Maturing a nanobody in silico against a lasso peptide B2 protein

The target is the lasso peptide biosynthesis B2 protein from Xanthomonadales bacterium, possibly one domain of it. The binder is a nanobody, and both chains are numbered sequentially from their first residue.

Target sequence: MNWHEKLLALLLLPKARNHIVLINKELESKPYDELLNNTYNHPIKKQSLESIVKAYFWASRLLEKGSCLPRSIALFQHLRAVGYEVEHKFGVNKNDSKLAAHAWVEYNGNPLNESADLRKKFTVMD

Starting design: QVQLVESGGGLVQAGGSLRLSCAASGSNSLPVLTGWYRQAPGKQRELVAAINRNGGTNYADSVKGRFTLSRDNAKNTVYLQMNSLKPEDTAVYYCNVLLWGFYWGQGTQVTVSS

The two are predicted to dock like this:
């Protein structure tokens, strides 16, 4: 990611953080499918995919642990709003791993900012 | 706030059966992905079974074929039917929302005697 894209991610960071916090709160009262179908009402066209992804992952690290679901829903909503065709996925780890479940976003079949072996470790349950 | 409450634990002999219940309160529906975990003394908490909204299930290898997870959406309840219980299944069992919900309940104790 070049310095220009890093700067754009830093500019998006406060909005990404607030968006994740909002989704975390909405998960307390709204079904998952409703959240995926909601229109994100702040479209900024022609944003870099890499800048958006970085902003949401940085924002998630500034928040407390265990935030993969609100992060991934918020990221999905933002990417869709700016015109990327993305999918939200979730699944469970089959092994005796400590991490039992994970949620992520895919673009062109590729998990965004996830480990290369994610699809080997997790069974999708959507 | 959705709260998940476990019940149905107890003492059984090896080879016996128990049915655990996980009831959701404060919501009209169960979470999209709900799971049962267990924690034996001195061991880490492990996921043993998970169920999605549509009834799709996944099981840890150690319980596959013996445990059956089901949901009753009308009652907002998930059931774990545990058959052919072994002493190794002795643990505190917890249900929780997978992916979200970091609040663990008290759990329900399952003790399997030989």
């Amino acid at each position: 990611m070049n310095w220009h894209e890093k700067l754009l991610a830093l500019l998006l960071l406060p909005k990404a953080r607030n968006h994740i916090v909002l989704i975390n709160k909405e998960l307390e009262s709204k079904p998952y499918d409703e959240l995926l179908n909601n229109t994100y009402n702040h479209p900024i066209k022609k944003q870099s995919l890499e800048s958006i992804v970085k902003a949401y992952f940085w924002a998630s690290r500034l928040l407390e642990k265990g935030s993969c679901l609100p992060r991934s829903i918020a990221l999905f909503q933002h990417l869709r709003a700016v015109g990327y065709e993305v999918e939200h996925k979730f699944g469970v780890n089959k092994n005796d791993s400590k991490l039992a479940a994970h949620a992520w976003v895919e673009y062109n079949g590729n998990p965004l900012n996830e480990s290369a072996d994610l699809r080997k470790k997790f069974t999708v349950m959507d | 706030q959705v709260q998940l409450v476990e019940s149905g634990g107890g003492l059984v002999q090896a080879g016996g059966s128990l049915r655990l219940s996980c009831a959701a309160s404060g919501s009209n529906s169960l979470p999209v992905l709900t799971g049962w975990y267990r924690q034996a003394p001195g061991k880490q908490r492990e996921l043993v079974a998970a169920i999605n909204r549509n009834g799709g299930t996944n099981y840890a290898d150690s319980v596959k074929g013996r445990f059956t997870l089901s949901r009753d959406n009308a009652k907002n309840t998930v059931y774990l039917q545990m058959n052919s219980l072994k002493p190794e299944d002795t643990a505190v069992y917890y249900c929780n929302v997978l992916l979200w919900g970091f609040y663990w309940g008290q759990g329900t104790q399952v003790t399997v005697s030989s």

In the predicted complex, the starting nanobody lay against a largely apolar patch of the target, centered on F90 and M125 and edged by acidic residues. Its CDR1 placed V32 on the target's Y32 and F90, and L33 on F90 and M125. From CDR2, R53 formed a salt bridge with the target's D33, and N52 hydrogen-bonded to the backbone of M125. In CDR3, L99 was buried among L69, F90, A101, H102 and A103, while W100 hydrogen-bonded to N24 and packed on L27 and E28. Framework L47 covered V92 and A100.

Everything here is computed: the structures are predictions, and each verdict rests on how a structure prediction model scored the interface, not on an assay. Whether any of these designs binds is unknown. Each variant below was compared with the template, meaning the best design so far, and replaced it only when predicted to be better.

1. The first variant carried F102->S, a mutation near the end of CDR3. F102 had no lasting contact with the target. The change is computed to be favorable, and the variant became the template. S102 made no lasting contact either, although neighboring W100 now also packed on the target's P70. The contacts do not really explain the gain.

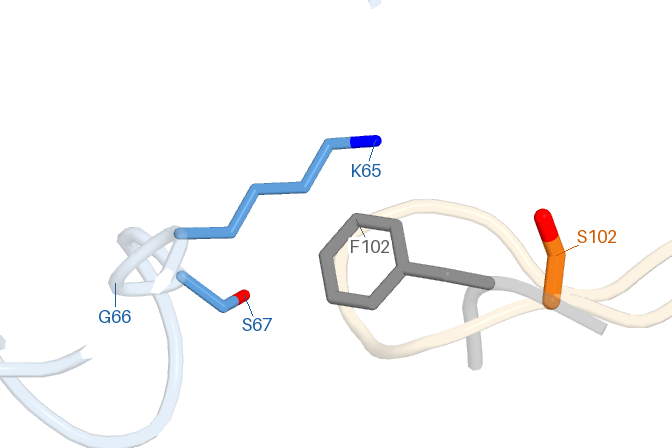
Close-up of F102->S near the target's K65, G66 and S67, with the old side chain gray, the new one orange and the target blue. These views use one predicted model apiece and draw its polar contacts as dashes; a bond that most other predictions lack is treated as absent in the text.

2. Next came L33->E in CDR1 together with L98->I in CDR3. L33 packed on the target's F90 and M125, and L98 on its A101. The predicted effect is strongly negative, so the template stayed. The model could not place this variant with confidence, which leaves no new contacts to read. Putting a charged glutamate against apolar F90 and M125 is a likely problem, but the pair was not separated.

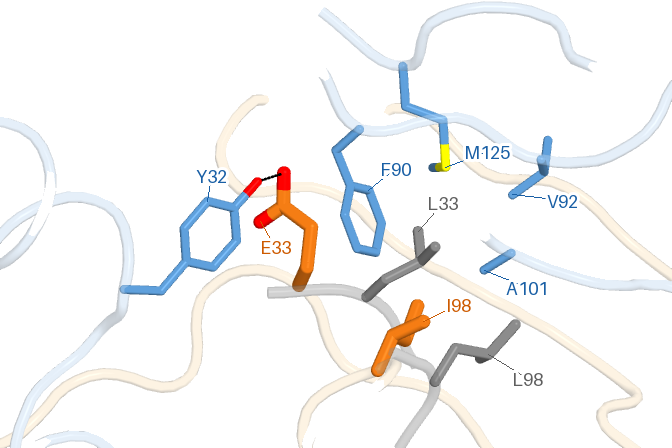
Close-up of L33->E and L98->I, with the target's Y32, F90, V92, A101 and M125.

3. This variant paired two CDR1 mutations, S29->A and L33->M. The S29 side chain hydrogen-bonded to the backbone of the target's L27, while L33 rested on F90 and M125. Together they are computed to be highly unfavorable, and the template was kept. M33 held both of its contacts and added V92, whereas A29 touched nothing lastingly. Alanine cannot make the side-chain hydrogen bond, which may account for part of the loss.

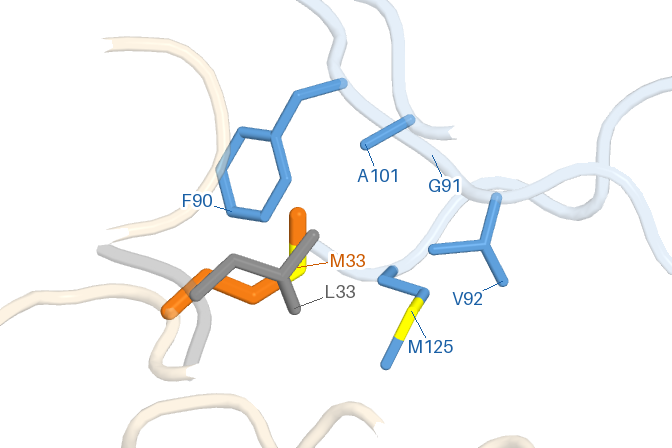
Close-up of L33->M, with the target's F90, G91, V92, A101 and M125.

4. Here G56->R in CDR2 was combined with L99->R in CDR3. G56 only grazed the target's M125. L99 was well buried against L69, F90, A101, H102 and A103, and its backbone hydrogen-bonded to S67. The predicted effect is positive, and both mutations were carried into the new template. The binder shifted on the target: R99 kept only light contact with L27 and L69, and R56 lightly touched V124, M125 and D126. V32 now reached L69, and L33 reached G91. Positive charge near D126 may have helped, though the shift makes any single cause uncertain.

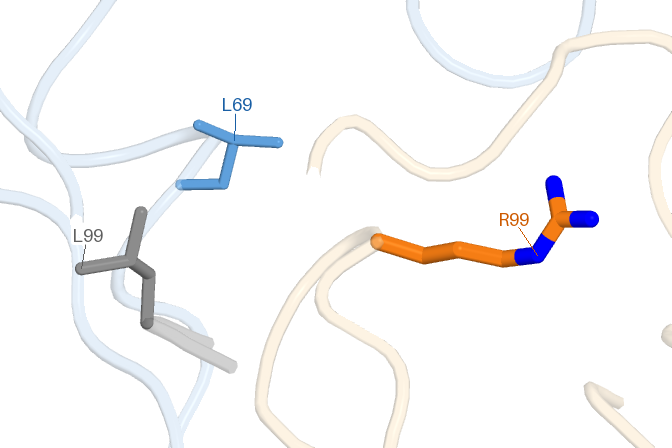
Close-up of L99->R beside the target's L69, with the old binder laid onto the new pose.

5. The mutations were R53->Y in CDR2 and S102->N in CDR3. R53 packed on the target's Y32, D33 and F90 and formed a salt bridge with D33; S102, in the shifted pose, packed on A101. The pair is computed to be close to neutral, so the template did not change. Y53 kept the same neighbors and replaced the salt bridge with a hydrogen bond to D33, while the N102 side chain gained one to the backbone of A101. Tyrosine is both aromatic and polar, which may be why it could stand in for arginine.

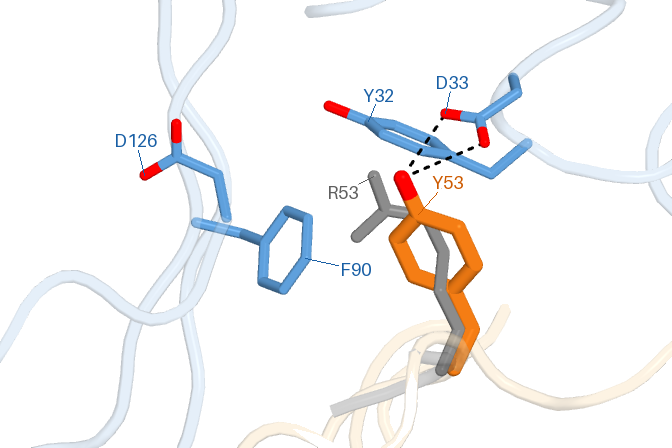
Close-up of R53->Y, with the target's Y32, D33, F90 and D126.

6. S27->T in CDR1 was tried with N96->G in CDR3. S27 lightly touched the target's L27 and E28, and N96 packed on A100. The predicted effect is strongly negative, and the template held. Neither new residue made a lasting contact, and R53 lost its packing on D33 and F90. Glycine has no side chain to cover A100, a plausible contributor, though the two mutations were not tested apart.

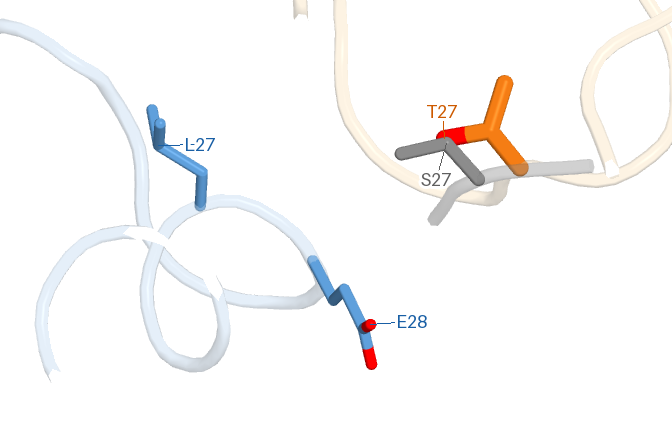
Close-up of S27->T, with the target's L27 and E28.

7. A single mutation, A50->W, was made in CDR2, where A50 packed on the target's V92. It is computed to be unfavorable, and the template remained. W50 reached both V92 and M125, and R53 formed a salt bridge with D126, yet L47 lost V92 and R53 lost its packing on D33. The likely reason is size: tryptophan seems too bulky here for its neighbors to keep their places.

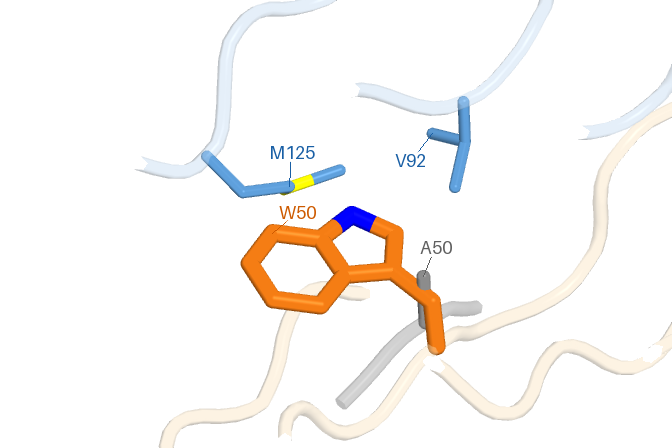
Close-up of A50->W, with the target's V92 and M125.

8. This variant joined W100->F and G101->N, both in CDR3. W100 packed on the target's N24, L27, E28 and P70 and hydrogen-bonded to N24; G101 just brushed C68. The predicted effect is about zero, so neither mutation was adopted. F100 still packed on L27 and E28 but lost N24 and P70, while N101 packed on S67. Phenylalanine's side chain cannot hydrogen-bond, and the new contact from N101 may have offset that.

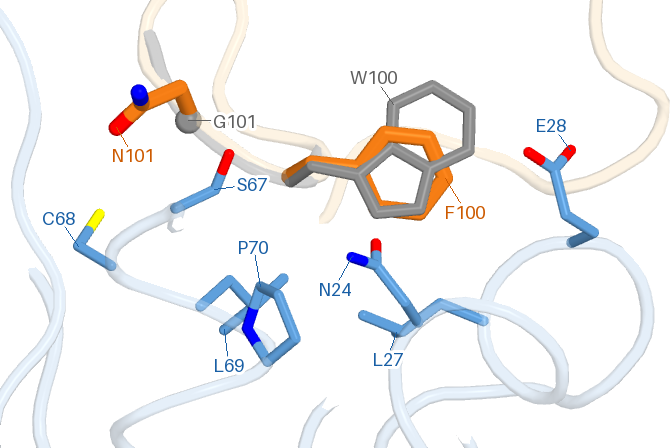
Close-up of W100->F and G101->N, with the target's N24, L27, E28, S67, C68, L69 and P70.

9. S27->H in CDR1 came with N52->L in CDR2. S27 made only faint contact with the target's L27 and E28, while the N52 side chain hydrogen-bonded to the backbone of M125 and packed on it. The pair is computed to be unfavorable, and the template stood. H27 made no lasting contact. L52 packed on F90 and M125, but L33 lost F90 and G91. Leucine cannot replace the asparagine's hydrogen bond, which may explain some of the drop.

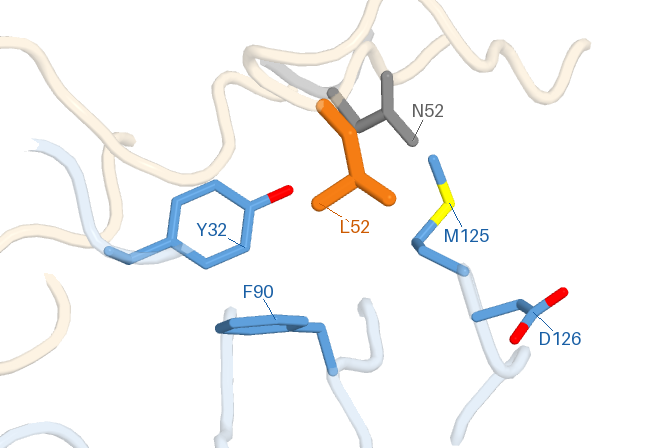
Close-up of N52->L, with the target's Y32, F90, M125 and D126.

10. I51->A in CDR2 was combined with N96->D in CDR3. I51 lay at the margin of the target's M125, and N96 packed on A100. The predicted effect is strongly negative; the template was retained. A51 kept its slight contact, but D96 had no lasting one, and V32 lost L69. As with glycine at this position, the packing on A100 disappeared, a possible cause that the pairing leaves unproven.

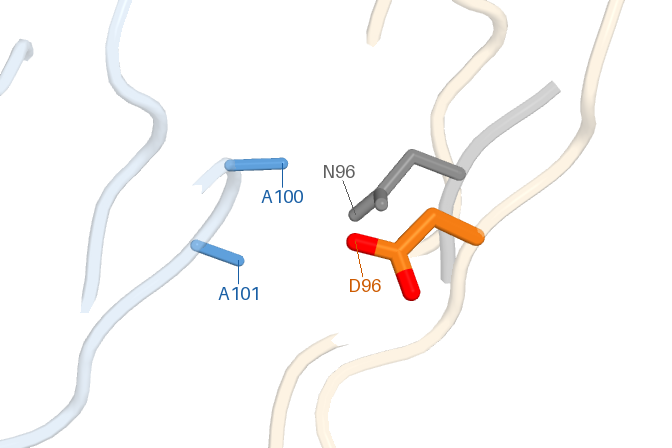
Close-up of N96->D, with the target's A100 and A101.

11. The mutations were L33->S in CDR1 and R53->K in CDR2. L33 packed on the target's F90, G91, V92 and M125, and R53 on Y32, D33 and F90, with its salt bridge to D33. Together they are computed to be highly unfavorable, and the template was unchanged. The binder took a different pose, in which S33 kept M125 and hydrogen-bonded to D126, while K53 had no lasting contact. Small, polar serine probably covers this apolar surface poorly.

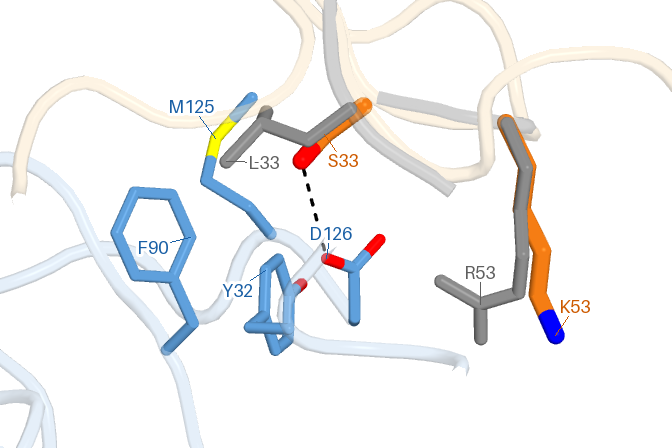
Close-up of L33->S and R53->K, with the target's Y32, F90, M125 and D126 and the old binder laid onto the new pose.

12. V32->I in CDR1 was paired with W100->R in CDR3. V32 packed on the target's Y32, L69 and F90; W100 packed on N24, L27, E28 and P70 and hydrogen-bonded to N24. The predicted effect is positive, and both mutations entered the template. I32 kept the same three neighbors. R100 still packed on N24, E28 and P70 and hydrogen-bonded to N24, and it added a salt bridge with E28. That pairing of opposite charges is a likely benefit, though I32 may have contributed.

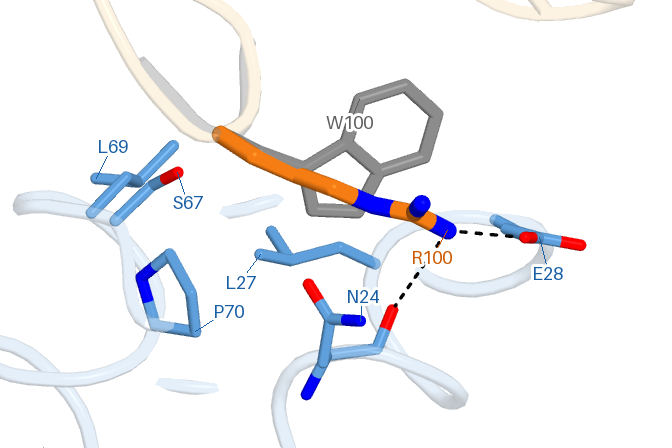
Close-up of W100->R, with the target's N24, L27, E28, S67, L69 and P70.

13. R53->L was tested alone in CDR2. R53 packed on the target's Y32 and F90 and held the salt bridge with D33. The mutation is computed to be roughly neutral, and the template was left as it was. L53 packed only on Y32. The salt bridge therefore seems to count for little in the prediction, perhaps because apolar contact with Y32 makes up for it.

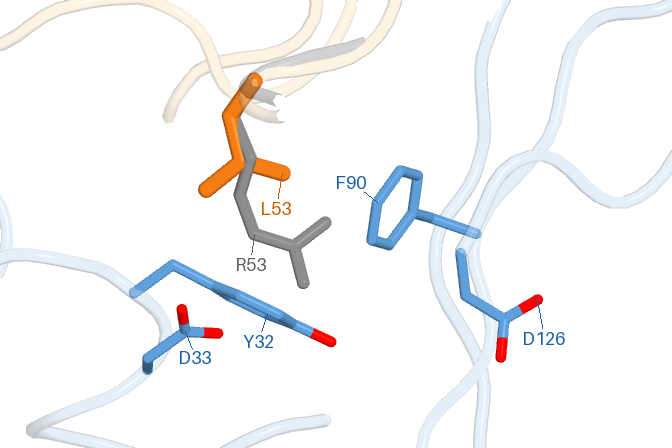
Close-up of R53->L, with the target's Y32, D33, F90 and D126.

14. L33->M in CDR1 was combined with S102->R in CDR3. L33 packed on the target's F90, G91, V92 and M125, and S102 on A101. The predicted effect is strongly negative, so the template persisted. M33 touched the same four residues, but R102 had no lasting contact, N96 lost A100, and R100 lost its hydrogen bond to N24. Arginine's bulk and charge may suit the spot beside small A101 poorly, although M33 cannot be cleared.

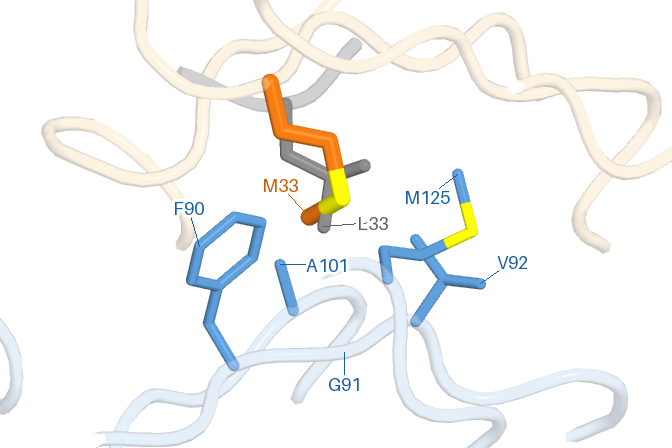
Close-up of L33->M, with the target's F90, G91, V92, A101 and M125.

15. N58->M in CDR2 accompanied L98->D in CDR3. N58 packed on the target's M125, and L98 on F90 and A101. The pair is computed to be highly unfavorable, and the template stayed in place. The binder shifted: M58 packed on V92 and T123, D98 only skimmed the target's L99, and L33 lost F90 and G91. A charged aspartate is a poor replacement for leucine against F90, the likelier source of trouble.

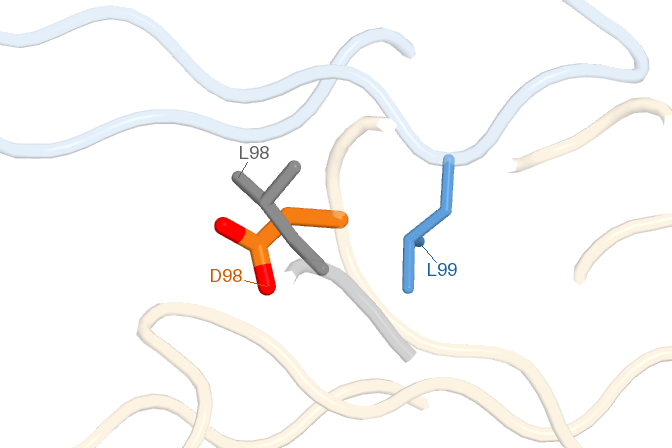
Close-up of L98->D beside the target's L99, with the old binder laid onto the new pose.

16. The last variant changed two CDR1 neighbors, I32->R and L33->A. I32 packed on the target's Y32, L69 and F90, and L33 on F90, G91, V92 and M125. The predicted effect is strongly negative. No reliable placement emerged, so new contacts cannot be described. Arginine's charge and alanine's small size both seem ill suited to this apolar surface.

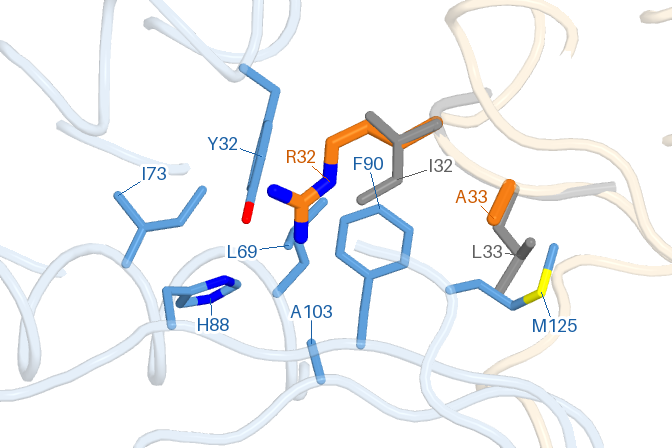
Close-up of I32->R and L33->A, with the target's Y32, L69, I73, H88, F90, A103 and M125 and the variant laid onto the earlier design's pose.

The best design overall was therefore the variant from trial 12, which carries V32->I, G56->R, L99->R, W100->R and F102->S. It is predicted to be far better than the starting design, with a confidently modelled interface.

Final design: QVQLVESGGGLVQAGGSLRLSCAASGSNSLPILTGWYRQAPGKQRELVAAINRNGRTNYADSVKGRFTLSRDNAKNTVYLQMNSLKPEDTAVYYCNVLRRGSYWGQGTQVTVSS

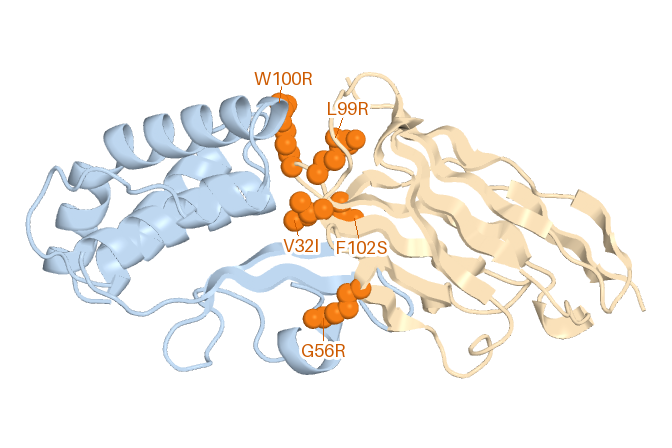
The whole final complex, with the target pale blue, the binder pale orange and the side chains that differ from the start shown as orange spheres.

What this target wants, as far as the predictions go, is an apolar center with charge placed at its rim. Positions 32 and 33 of the binder carry that center, against the target's Y32, L69, F90, V92 and M125. The predictions favor isoleucine or valine at 32 and leucine at 33. Glutamate, serine, alanine and methionine at 33 all appeared in strongly unfavorable variants, though always beside another mutation. L98 belongs to the same apolar group, and aspartate there looks risky.

Around the center, the predictions favor small or polar side chains: alanine at 50, where tryptophan alone was unfavorable; asparagine at 52, for its hydrogen bond to M125's backbone; asparagine at 96, packed on A100; and serine at 102, which alone improved on phenylalanine. The evidence at 52 and 96 comes from paired mutations and is weaker.

Arginine at 100 suits the edge near E28 and N24, and arginines at 56 and 99 arrived together in a favorable variant, so their separate value is unknown. Position 53 is more forgiving: leucine alone was about neutral, as was tyrosine in a pair. The main things to avoid are charge against F90 and M125, bulk at position 50, and changes that cost N96 its packing on A100.